The target was an MbtH family protein from Streptomyces.

Target sequence: MSTHPFEDRDGTYHVLVNAENQHSLWPTRITLPAGWEVALRDQSRDRCLEFIEKNWTDMRPKTLSTSSH

Starting antibody Fv, numbered sequentially along each chain: VH: QVQLVQSGGEVKKPGASVKVSCKASGYTFRIYAISWVRQAPGQGLEWMGWIIPINGNTNYEQKFQGRVTMTTDTSTGTAYMELRSLTSDDTAVYYCARGMVVFPGTSFPSYEQVWGQGTTVTVSS VL: DIQLTQSPDSLAVSLGERATINCKSSQSLLYSPLNDDALAWYQQKPGQPPKLLIYWNSYRASGVPDRFSGSGSGTDFTLTISSLQAEDVAVYYCQQYYSTPLTFGGGTKVDIK

The two are predicted to dock like this:
């Protein structure tokens, strides 16, 4: 039984960010989706999740709120 | 282990409100969606909405819009669902469930990896 | 909104025999970036919360016996229990997570014949 790439505890991932400042975990071996840019490249799952928690602090999508970083 | 523990069952009169709590443990609370799903006696599962704790964003199913409020307290790792203007049709078991981190192309929805034990809400006159 | 239609509503299967549950979606659930269908299956026993069995149509959740499998694609999906055990008596639900609102099938009750 294989593990889905998105749920691989030992896999490597990017953190992607879109124009709405939404953050996502993305397996490094899968083609990047349109509309998302790499914010953290090729890290462990735990490091990516830590990055998301630290960096996704906006309470609303960018189109509905003033931007902050 | 990942665990969701809900508040106890409640009996309410029509017109009242109920607020159900869901205490999460064993994972990074802020970055996973919490969905609320209810089940009337003898019936199937009905998705009510979800909340993303990290930014407070919610998405409510249309039939509950205006009657439901979902919130979180990230300092305690607790999610809340408040349903107002109760009627007998709201008698159900209410579940919280943990979804996934947001991923591209779907906005926020995901499968529900872990479920709370359920909270029975009975609305009777 | 995406509707999921399960069939049959109930079935009775002899111990050790195959049970087959169908779920049909009103539109494609294919999530192109992953080339996977955004469909899950849940098991619910009386008095218990639902339990995730299958995610992304064909991946078993941790601890789920290999007699459970998901198949199909696009709009037509099947949950198969290859050799029914007594503990598999439950109601089974499919769920789509392609788009909000999230929706469930109506459920299929599986009993022992």
């Amino acid at each position: 039984m294989s593990t889905h790439p998105f749920e691989d505890r030992d896999g490597t991932y990017h953190v992607l960010v879109n124009a709405e400042n939404q953050h996502s975990l993305w397996p490094t071996r899968i083609t990047l989706p349109a509309g998302w840019e790499v914010a953290l490249r090729d890290q462990s799952r735990d490091r990516c999740l830590e990055f998301i928690e630290k960096n996704w602090t906006d309470m609303r999508p960018k189109t509905l709120s003033t931007s902050s970083h | 282990q990942v665990q969701l523990v809900q508040s106890g069952g409640e009996v309410k009169k029509p017109g009242a409100s109920v607020k159900v709590s869901c205490k999460a443990s064993g994972y990074t609370f802020r970055i996973y969606a919490i969905s609320w799903v209810r089940q009337a006696p003898g019936q199937g599962l009905e998705w009510m909405g979800w909340i993303i704790p990290i930014n407070g964003n919610t998405n409510y199913e249309q039939k509950f819009q205006g009657r439901v409020t979902m919130t979180t307290d990230t300092s305690t790792g607790t999610a809340y669902m408040e349903l107002r203007s109760l009627t007998s049709d709201d008698t159900a078991v209410y579940y919280c469930a943990r979804g996934m981190v947001v991923f591209p192309g779907t906005s926020f929805p995901s499968y529900e990896q872990v479920w709370g034990q359920g909270t029975t809400v009975t609305v009777s006159s | 909104d995406i509707q999921l239609t399960q069939s049959p509503d109930s079935l009775a299967v002899s111990l050790g025999e195959r049970a087959t549950i169908n779920c049909k979606s009103s539109q494609s659930l294919l999530y192109s970036p992953l080339n996977d269908d955004a469909l899950a299956w849940y098991q619910q026993k009386p008095g218990q919360p639902p339990k995730l069995l299958i995610y992304w149509n064909s991946y078993r959740a941790s601890g789920v016996p290999d007699r459970f499998s998901g198949s199909g694609s696009g709009t037509d999906f099947t949950l198969t229990i290859s050799s029914l055990q007594a503990e598999d008596v439950a109601v089974y639900y499919c769920q789509q997570y392609y788009s909000t609102p999230l929706t469930f099938g109506g459920g299929t009750k599986v009993d022992i014949k």

All structures and effects described here were predicted by computation, and none was measured.

The first candidate changed VH asparagine 55 to aspartate and VH proline 104 to leucine. It ranked higher than the starting design and became the template. Unlike proline, leucine has a backbone NH to donate, and VH Leu104 took over from VH Val102 in hydrogen bonding to target Ser24 while packing against target Trp26 and Trp36. Neighbouring VH Gly105 gained a backbone bond to target His23. Since VH Asp55 gave up contact with target Met59, the leucine seemed the likelier contributor.

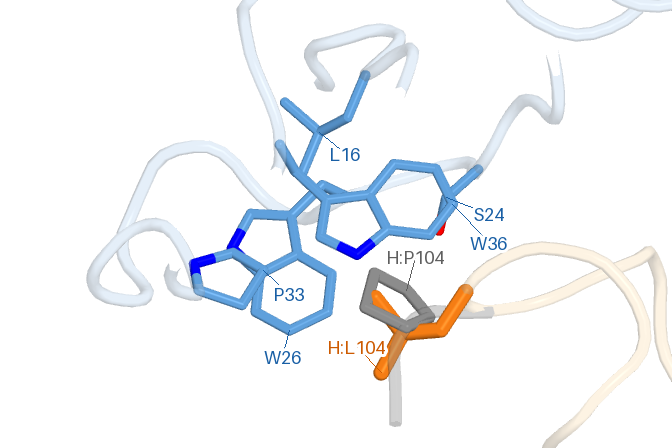
VH proline 104 to leucine near target Ser24, Trp26 and Trp36, with the old side chain gray, the new one orange and target residues blue. These views use one predicted model apiece and draw its polar contacts as dashes; the discussion ignores those that don't recur across predictions.

Mutating VH arginine 30 to lysine, VL leucine 34 to methionine and VL tryptophan 56 to asparagine sent computed binding sharply down. Lysine kept the charge but lost arginine's salt bridge to target Glu53 and its hydrogen bonds to the target backbone, suggesting that reach and shape mattered. Adjacent VH Ile31 also lost packing. VL Met34 no longer reached target Ile30, and VL Asn56 replaced aromatic packing against target His4 with a hydrogen bond.

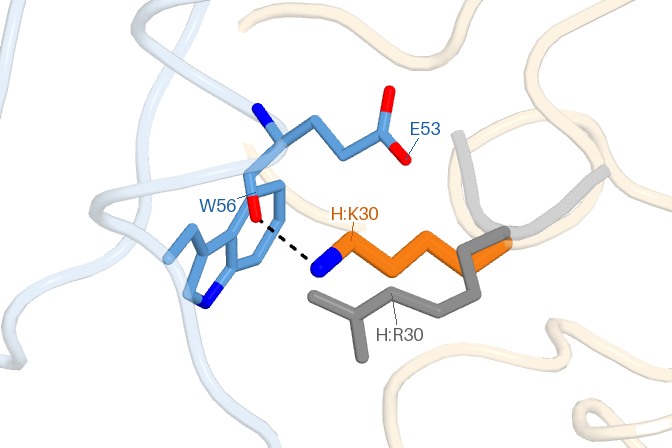
VH arginine 30 to lysine, beside target Glu53 and Trp56.

A candidate with VH aspartate 55 to histidine and VH leucine 104 to asparagine ranked lower. The histidine gained packing against target Trp56, but the asparagine kept only target Trp36, losing Trp26 and the backbone bond to Ser24. A polar amide was probably a poor match for this aromatic surface.

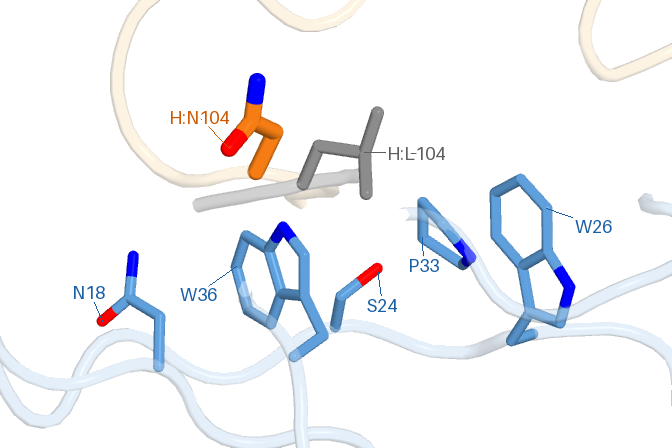
VH leucine 104 to asparagine, with target Ser24, Trp26 and Trp36.

Together, VH arginine 30 to histidine and VH isoleucine 54 to tryptophan were predicted to be very harmful. In the template, the arginine paired with target Glu53 and the isoleucine rested against target Trp56. The mutant could not be placed reliably on the target, so a lost salt bridge or crowding by the larger ring remained conjecture.

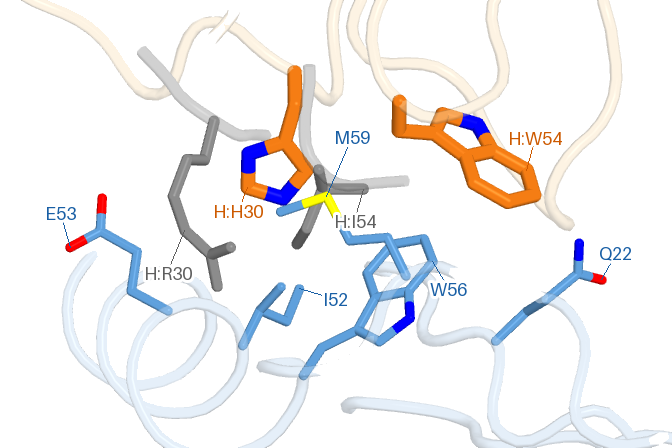
VH isoleucine 54 to tryptophan and VH arginine 30 to histidine, near target Glu53 and Trp56.

With VH isoleucine 31 to valine and VL leucine 34 to arginine, the design ranked far lower. One mutation shortened a side chain that had lain against target Leu49, Ile52 and Glu53 on the helix. The other put a charge where leucine had met target Phe6 and Ile30. Either could have disturbed nonpolar packing, but the modelled complex was too uncertain to tell.

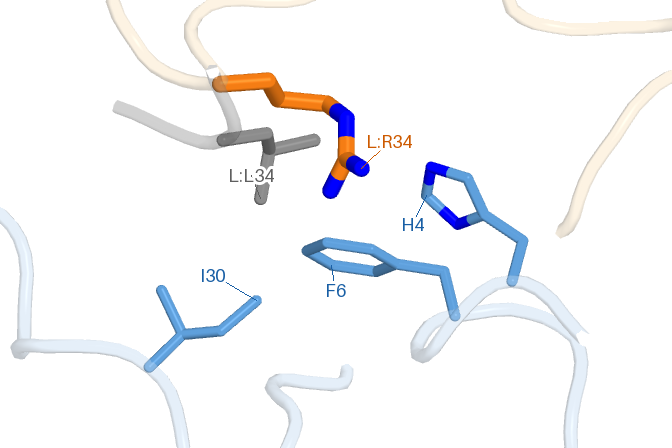
VL leucine 34 to arginine, with target His4, Phe6 and Ile30.

Changing VH leucine 104 to glycine and VL tyrosine 59 to phenylalanine brought computed binding down. Glycine made a backbone bond to target His23 but had no side chain to lay against target Trp26 and Trp36, and the bond to target Ser24 disappeared. VL Phe59 still covered the target's N-terminal residues, which made the missing leucine the more plausible cause.

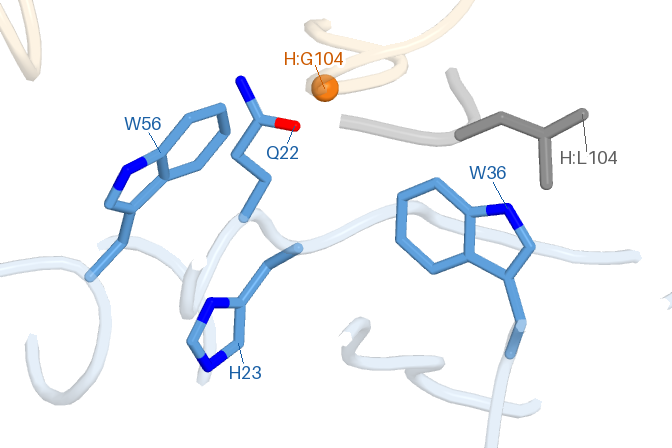
VH leucine 104 to glycine near target Gln22, His23 and Trp36, with the old binder laid onto the new pose.

The pairing of VH isoleucine 54 to proline with VL tyrosine 59 to threonine ranked much lower. The original residues had touched target Trp56 and target Thr3 and His4, respectively. Proline restricts a loop's backbone and threonine lacks a broad ring, but no dependable arrangement of the complex emerged to support either explanation.

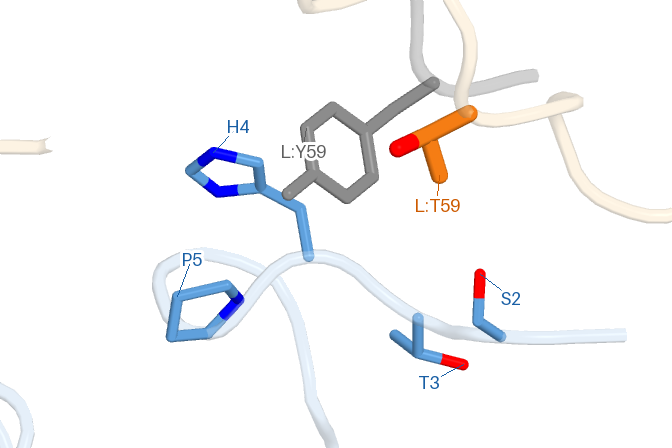
VL tyrosine 59 to threonine, beside target Ser2, Thr3 and His4.

When VH phenylalanine 103 to valine was combined with VH tyrosine 111 to glutamate, computed binding went up greatly, and this candidate became the template. The smaller valine retained target Phe6 and Trp26, while VH Phe108 newly reached target Phe6, perhaps because the CDR-H3 loop could settle differently. Where tyrosine had hydrogen bonded to target Glu7, VH Glu111 did so through its backbone. It also brought like charges together, so the contacts did not fully explain a gain this large.

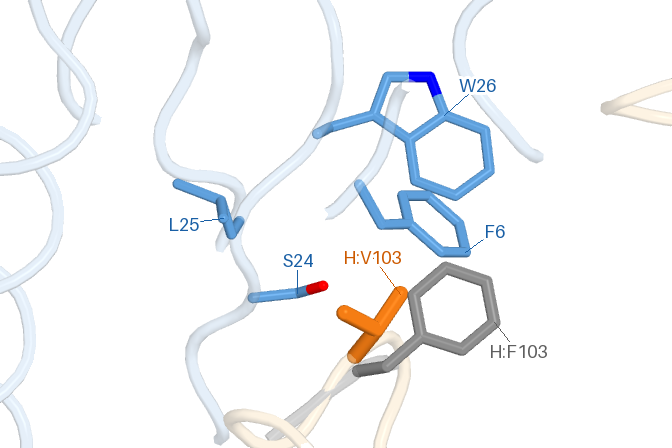
VH phenylalanine 103 to valine, with target Phe6 and Trp26.

A candidate carrying VH valine 103 to histidine and VL proline 33 to methionine ranked far below the new template. The histidine still touched target Phe6 and Trp26, and the methionine still touched target Trp26, leaving the drop unexplained by contacts. Burying a polar ring against aromatic residues was one possible cost.

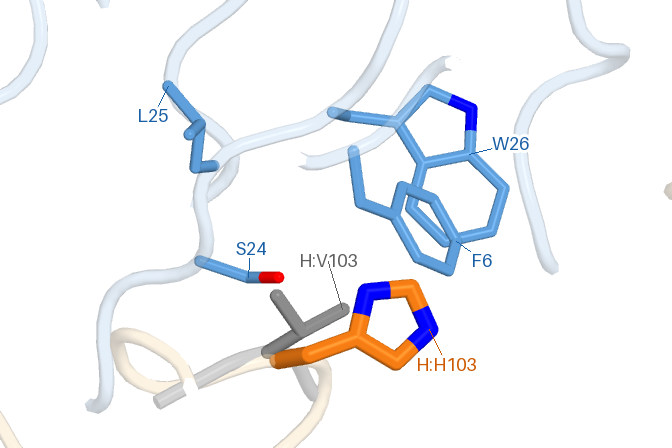
VH valine 103 to histidine, near target Phe6 and Trp26.

The combination of VH valine 102 to threonine, VH proline 109 to isoleucine and VL tyrosine 59 to leucine was predicted to be harmful. Threonine only grazed target Trp56, against which valine had packed, and leucine kept target His4 but lost Ser2 and Thr3. VH Ile109 made no lasting contact, and VH Glu111 lost its bond to target Glu7. Gains elsewhere, including a salt bridge from VH Glu112 to target Arg45, apparently did not compensate.

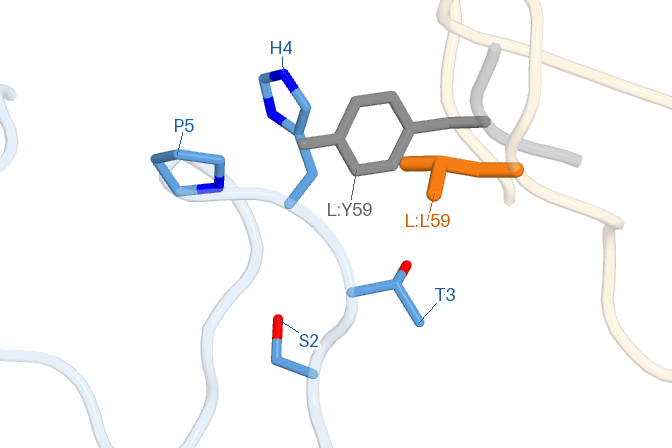
VL tyrosine 59 to leucine, with target Ser2, Thr3 and His4.

After VH valine 102 to proline and VL aspartate 36 to glutamate, computed binding fell steeply. The proline lost contact with target Trp56, the antibody shifted on the target, and VH Met100 left target Phe6 and Glu7. Glutamate preserved the hydrogen bond to target His4, so distortion of CDR-H3 by proline seemed the better explanation.

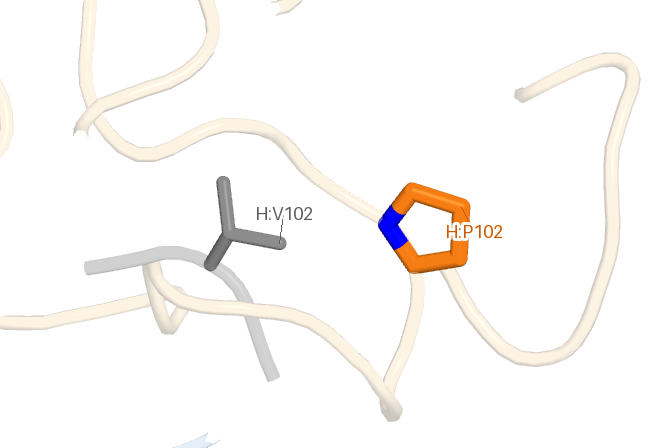
VH valine 102 to proline, with the old binder laid onto the new pose and no target residue close enough to draw.

VH alanine 33 to glycine, paired with VL aspartate 36 to glutamate, was predicted to be harmless but brought no gain, and the template stayed. Neither residue at VH position 33 engaged the target steadily, and the longer acid again bonded to target His4. This tolerance further implicated the proline in the preceding candidate.

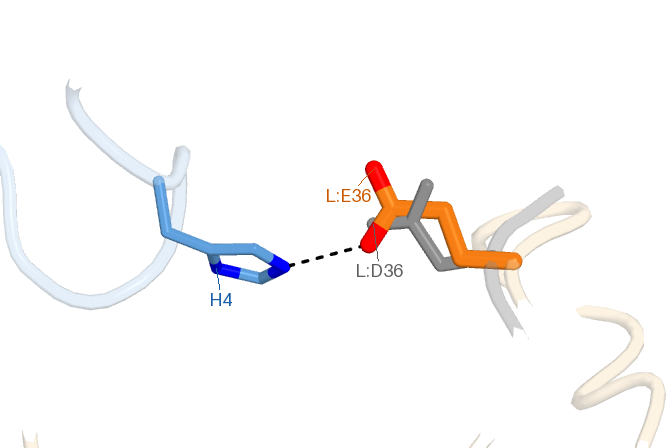
VL aspartate 36 to glutamate, beside target His4.

Mutating VL leucine 34 to glutamate and VL aspartate 36 to histidine lowered the ranking. VL Glu34 kept target Phe6 and Ile30 and gained a hydrogen bond to target His4, while VL His36 lost its own. Moving the acid along CDR-L1 may have placed its charge too near nonpolar side chains.

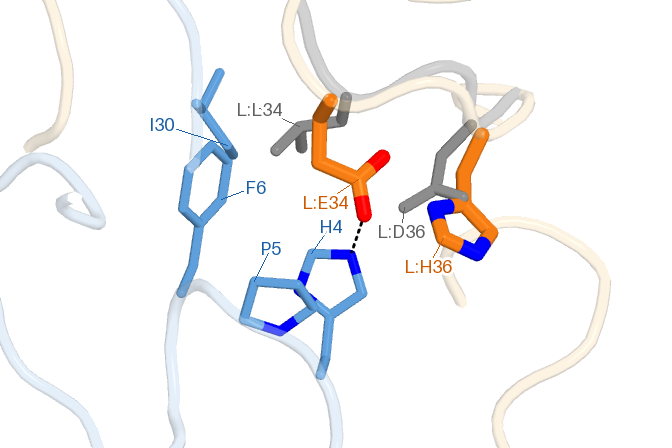
VL leucine 34 to glutamate and VL aspartate 36 to histidine, with target His4, Phe6 and Ile30.

VH leucine 104 to alanine with VH glutamate 111 to threonine was predicted to be strongly harmful. Alanine lay against target Gln22 through Ser24 and kept target Trp36, but lost the backbone bond and the packing against target Trp26 and Pro33. Threonine let go of target Glu7. CDR-H3 thus appeared to loosen at separate points, and either could have mattered.

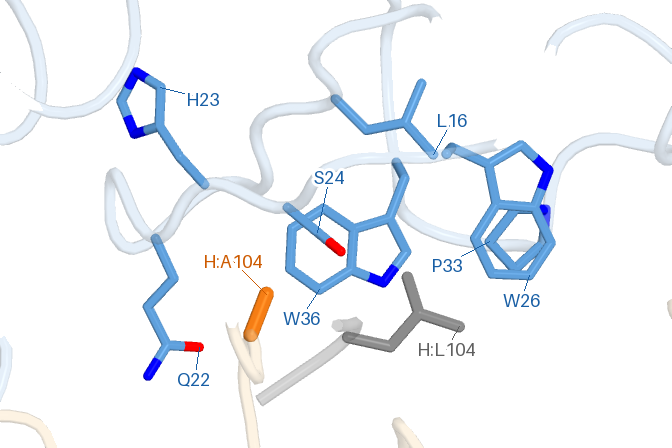
VH leucine 104 to alanine, among target Gln22, Ser24, Trp26 and Trp36.

A candidate with VL proline 33 to lysine, VL leucine 34 to valine and VL aspartate 36 to glutamate ranked about level with the template and was not adopted. Lysine touched target Pro33 instead of Trp26, valine kept target Phe6 without Ile30, and glutamate held target His4. The contact with target Ile30 therefore looked dispensable, although new contacts elsewhere may have offset its loss.

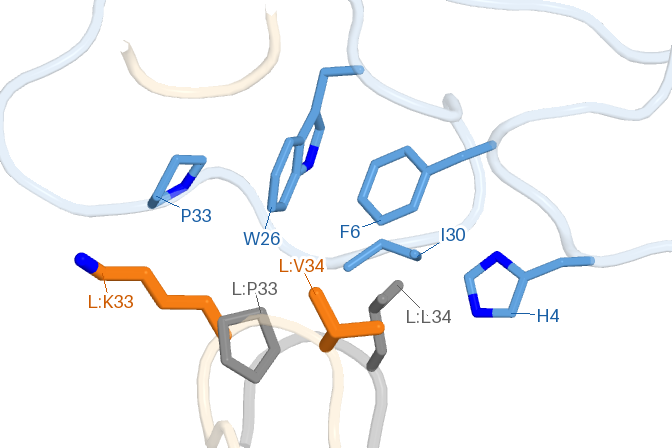
VL leucine 34 to valine and VL proline 33 to lysine, near target Phe6, Trp26, Ile30 and Pro33.

Changing VH leucine 104 to isoleucine, VH phenylalanine 108 to leucine and VL aspartate 36 to asparagine drove computed binding far down. Isoleucine preserved most of leucine's contacts, except target Pro33, and asparagine still bonded to target His4, though without a charge. Both VH Leu108 and VL Trp56 came away from target Phe6, whose reduced cover plausibly contributed.

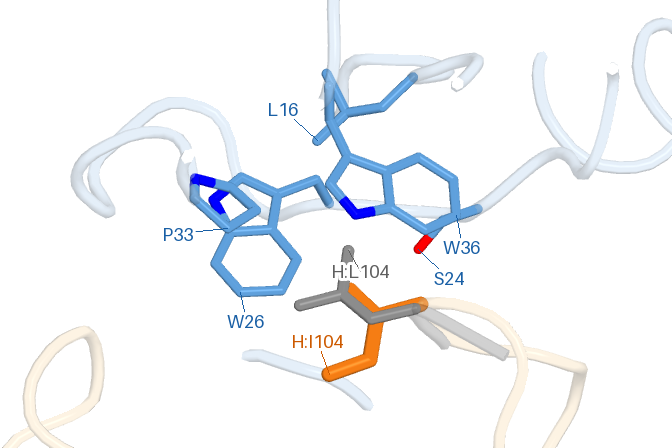
VH leucine 104 to isoleucine, with target Ser24, Trp26, Pro33 and Trp36.

Together, VL tyrosine 31 to tryptophan, VL aspartate 36 to glutamate and VL arginine 60 to methionine were predicted to be helpful, and all entered the template. Tyrosine had only brushed target Trp26, whereas the larger indole packed against both target Phe6 and Trp26. Glutamate kept the bond to target His4, and VL position 60 had no stable contact before or after, so the tryptophan was the likeliest source of the gain.

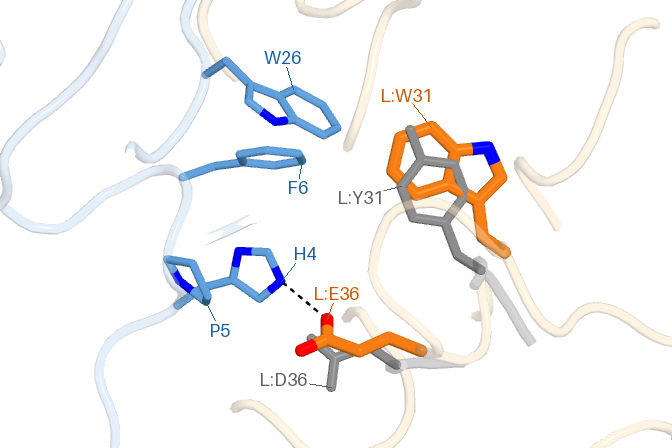
VL tyrosine 31 to tryptophan and VL aspartate 36 to glutamate, beside target His4, Phe6 and Trp26.

With VH arginine 30 to phenylalanine, VH glutamate 111 to asparagine and VL leucine 34 to phenylalanine, the candidate ranked lower. VL Phe34 spread onto target His4, Pro5, Trp26 and Pro27, and asparagine kept the backbone bond to target Glu7 without the charge repulsion. VH Phe30, however, lost the salt bridge and hydrogen bond to target Glu53, which may have outweighed those apparent advantages.

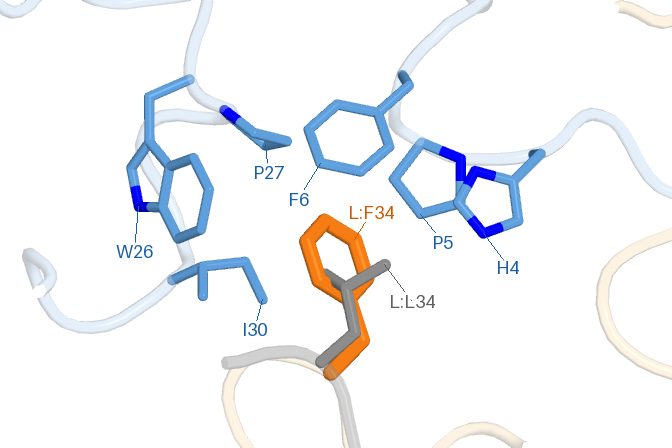
VL leucine 34 to phenylalanine, among target His4, Phe6, Trp26 and Ile30.

The best design carried VH Asp55, Val103, Leu104 and Glu111 with VL Trp31, Glu36 and Met60. It ranked far higher than the start, and its interface was predicted with confidence.

Final sequence: VH: QVQLVQSGGEVKKPGASVKVSCKASGYTFRIYAISWVRQAPGQGLEWMGWIIPIDGNTNYEQKFQGRVTMTTDTSTGTAYMELRSLTSDDTAVYYCARGMVVVLGTSFPSEEQVWGQGTTVTVSS VL: DIQLTQSPDSLAVSLGERATINCKSSQSLLWSPLNEDALAWYQQKPGQPPKLLIYWNSYMASGVPDRFSGSGSGTDFTLTISSLQAEDVAVYYCQQYYSTPLTFGGGTKVDIK

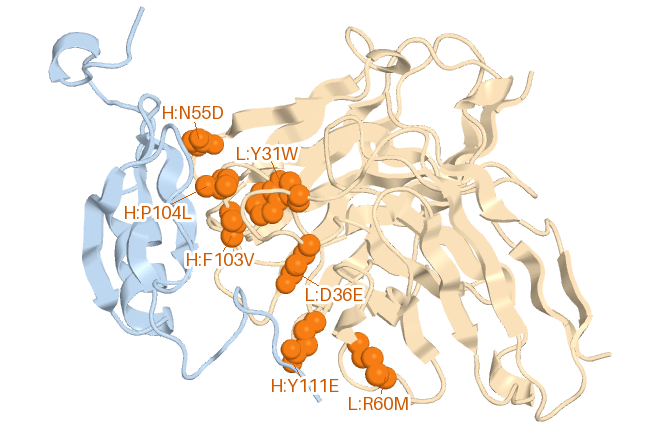
The whole final complex, with the target pale blue, the binder pale orange and side chains that differ from the start as orange spheres.

Because mutations came in groups, the preferences at single positions remained inferences. The predictions chiefly favored nonpolar cover for target Phe6, Trp26 and Trp36: compact VH Val103, aromatic VH Phe108 and VL Trp31, and VH Leu104 with its backbone bond to target Ser24. Along the target helix and the loop after it, they favored VH Arg30 for target Glu53, VH Ile31 for target Leu49, and aliphatic VH Ile54 and Val102 for target Trp56. Near the N terminus, they favored either acid at VL position 36 and the rings of VL Trp56 and Tyr59 around target His4, along with a backbone bond from VH position 111 to target Glu7.

The changes to avoid, by these predictions, were replacing VH Arg30 or Leu104 even with close relatives, placing proline at VH position 54 or 102, and putting polar side chains at VH positions 102 to 104 or a charge at VL position 34.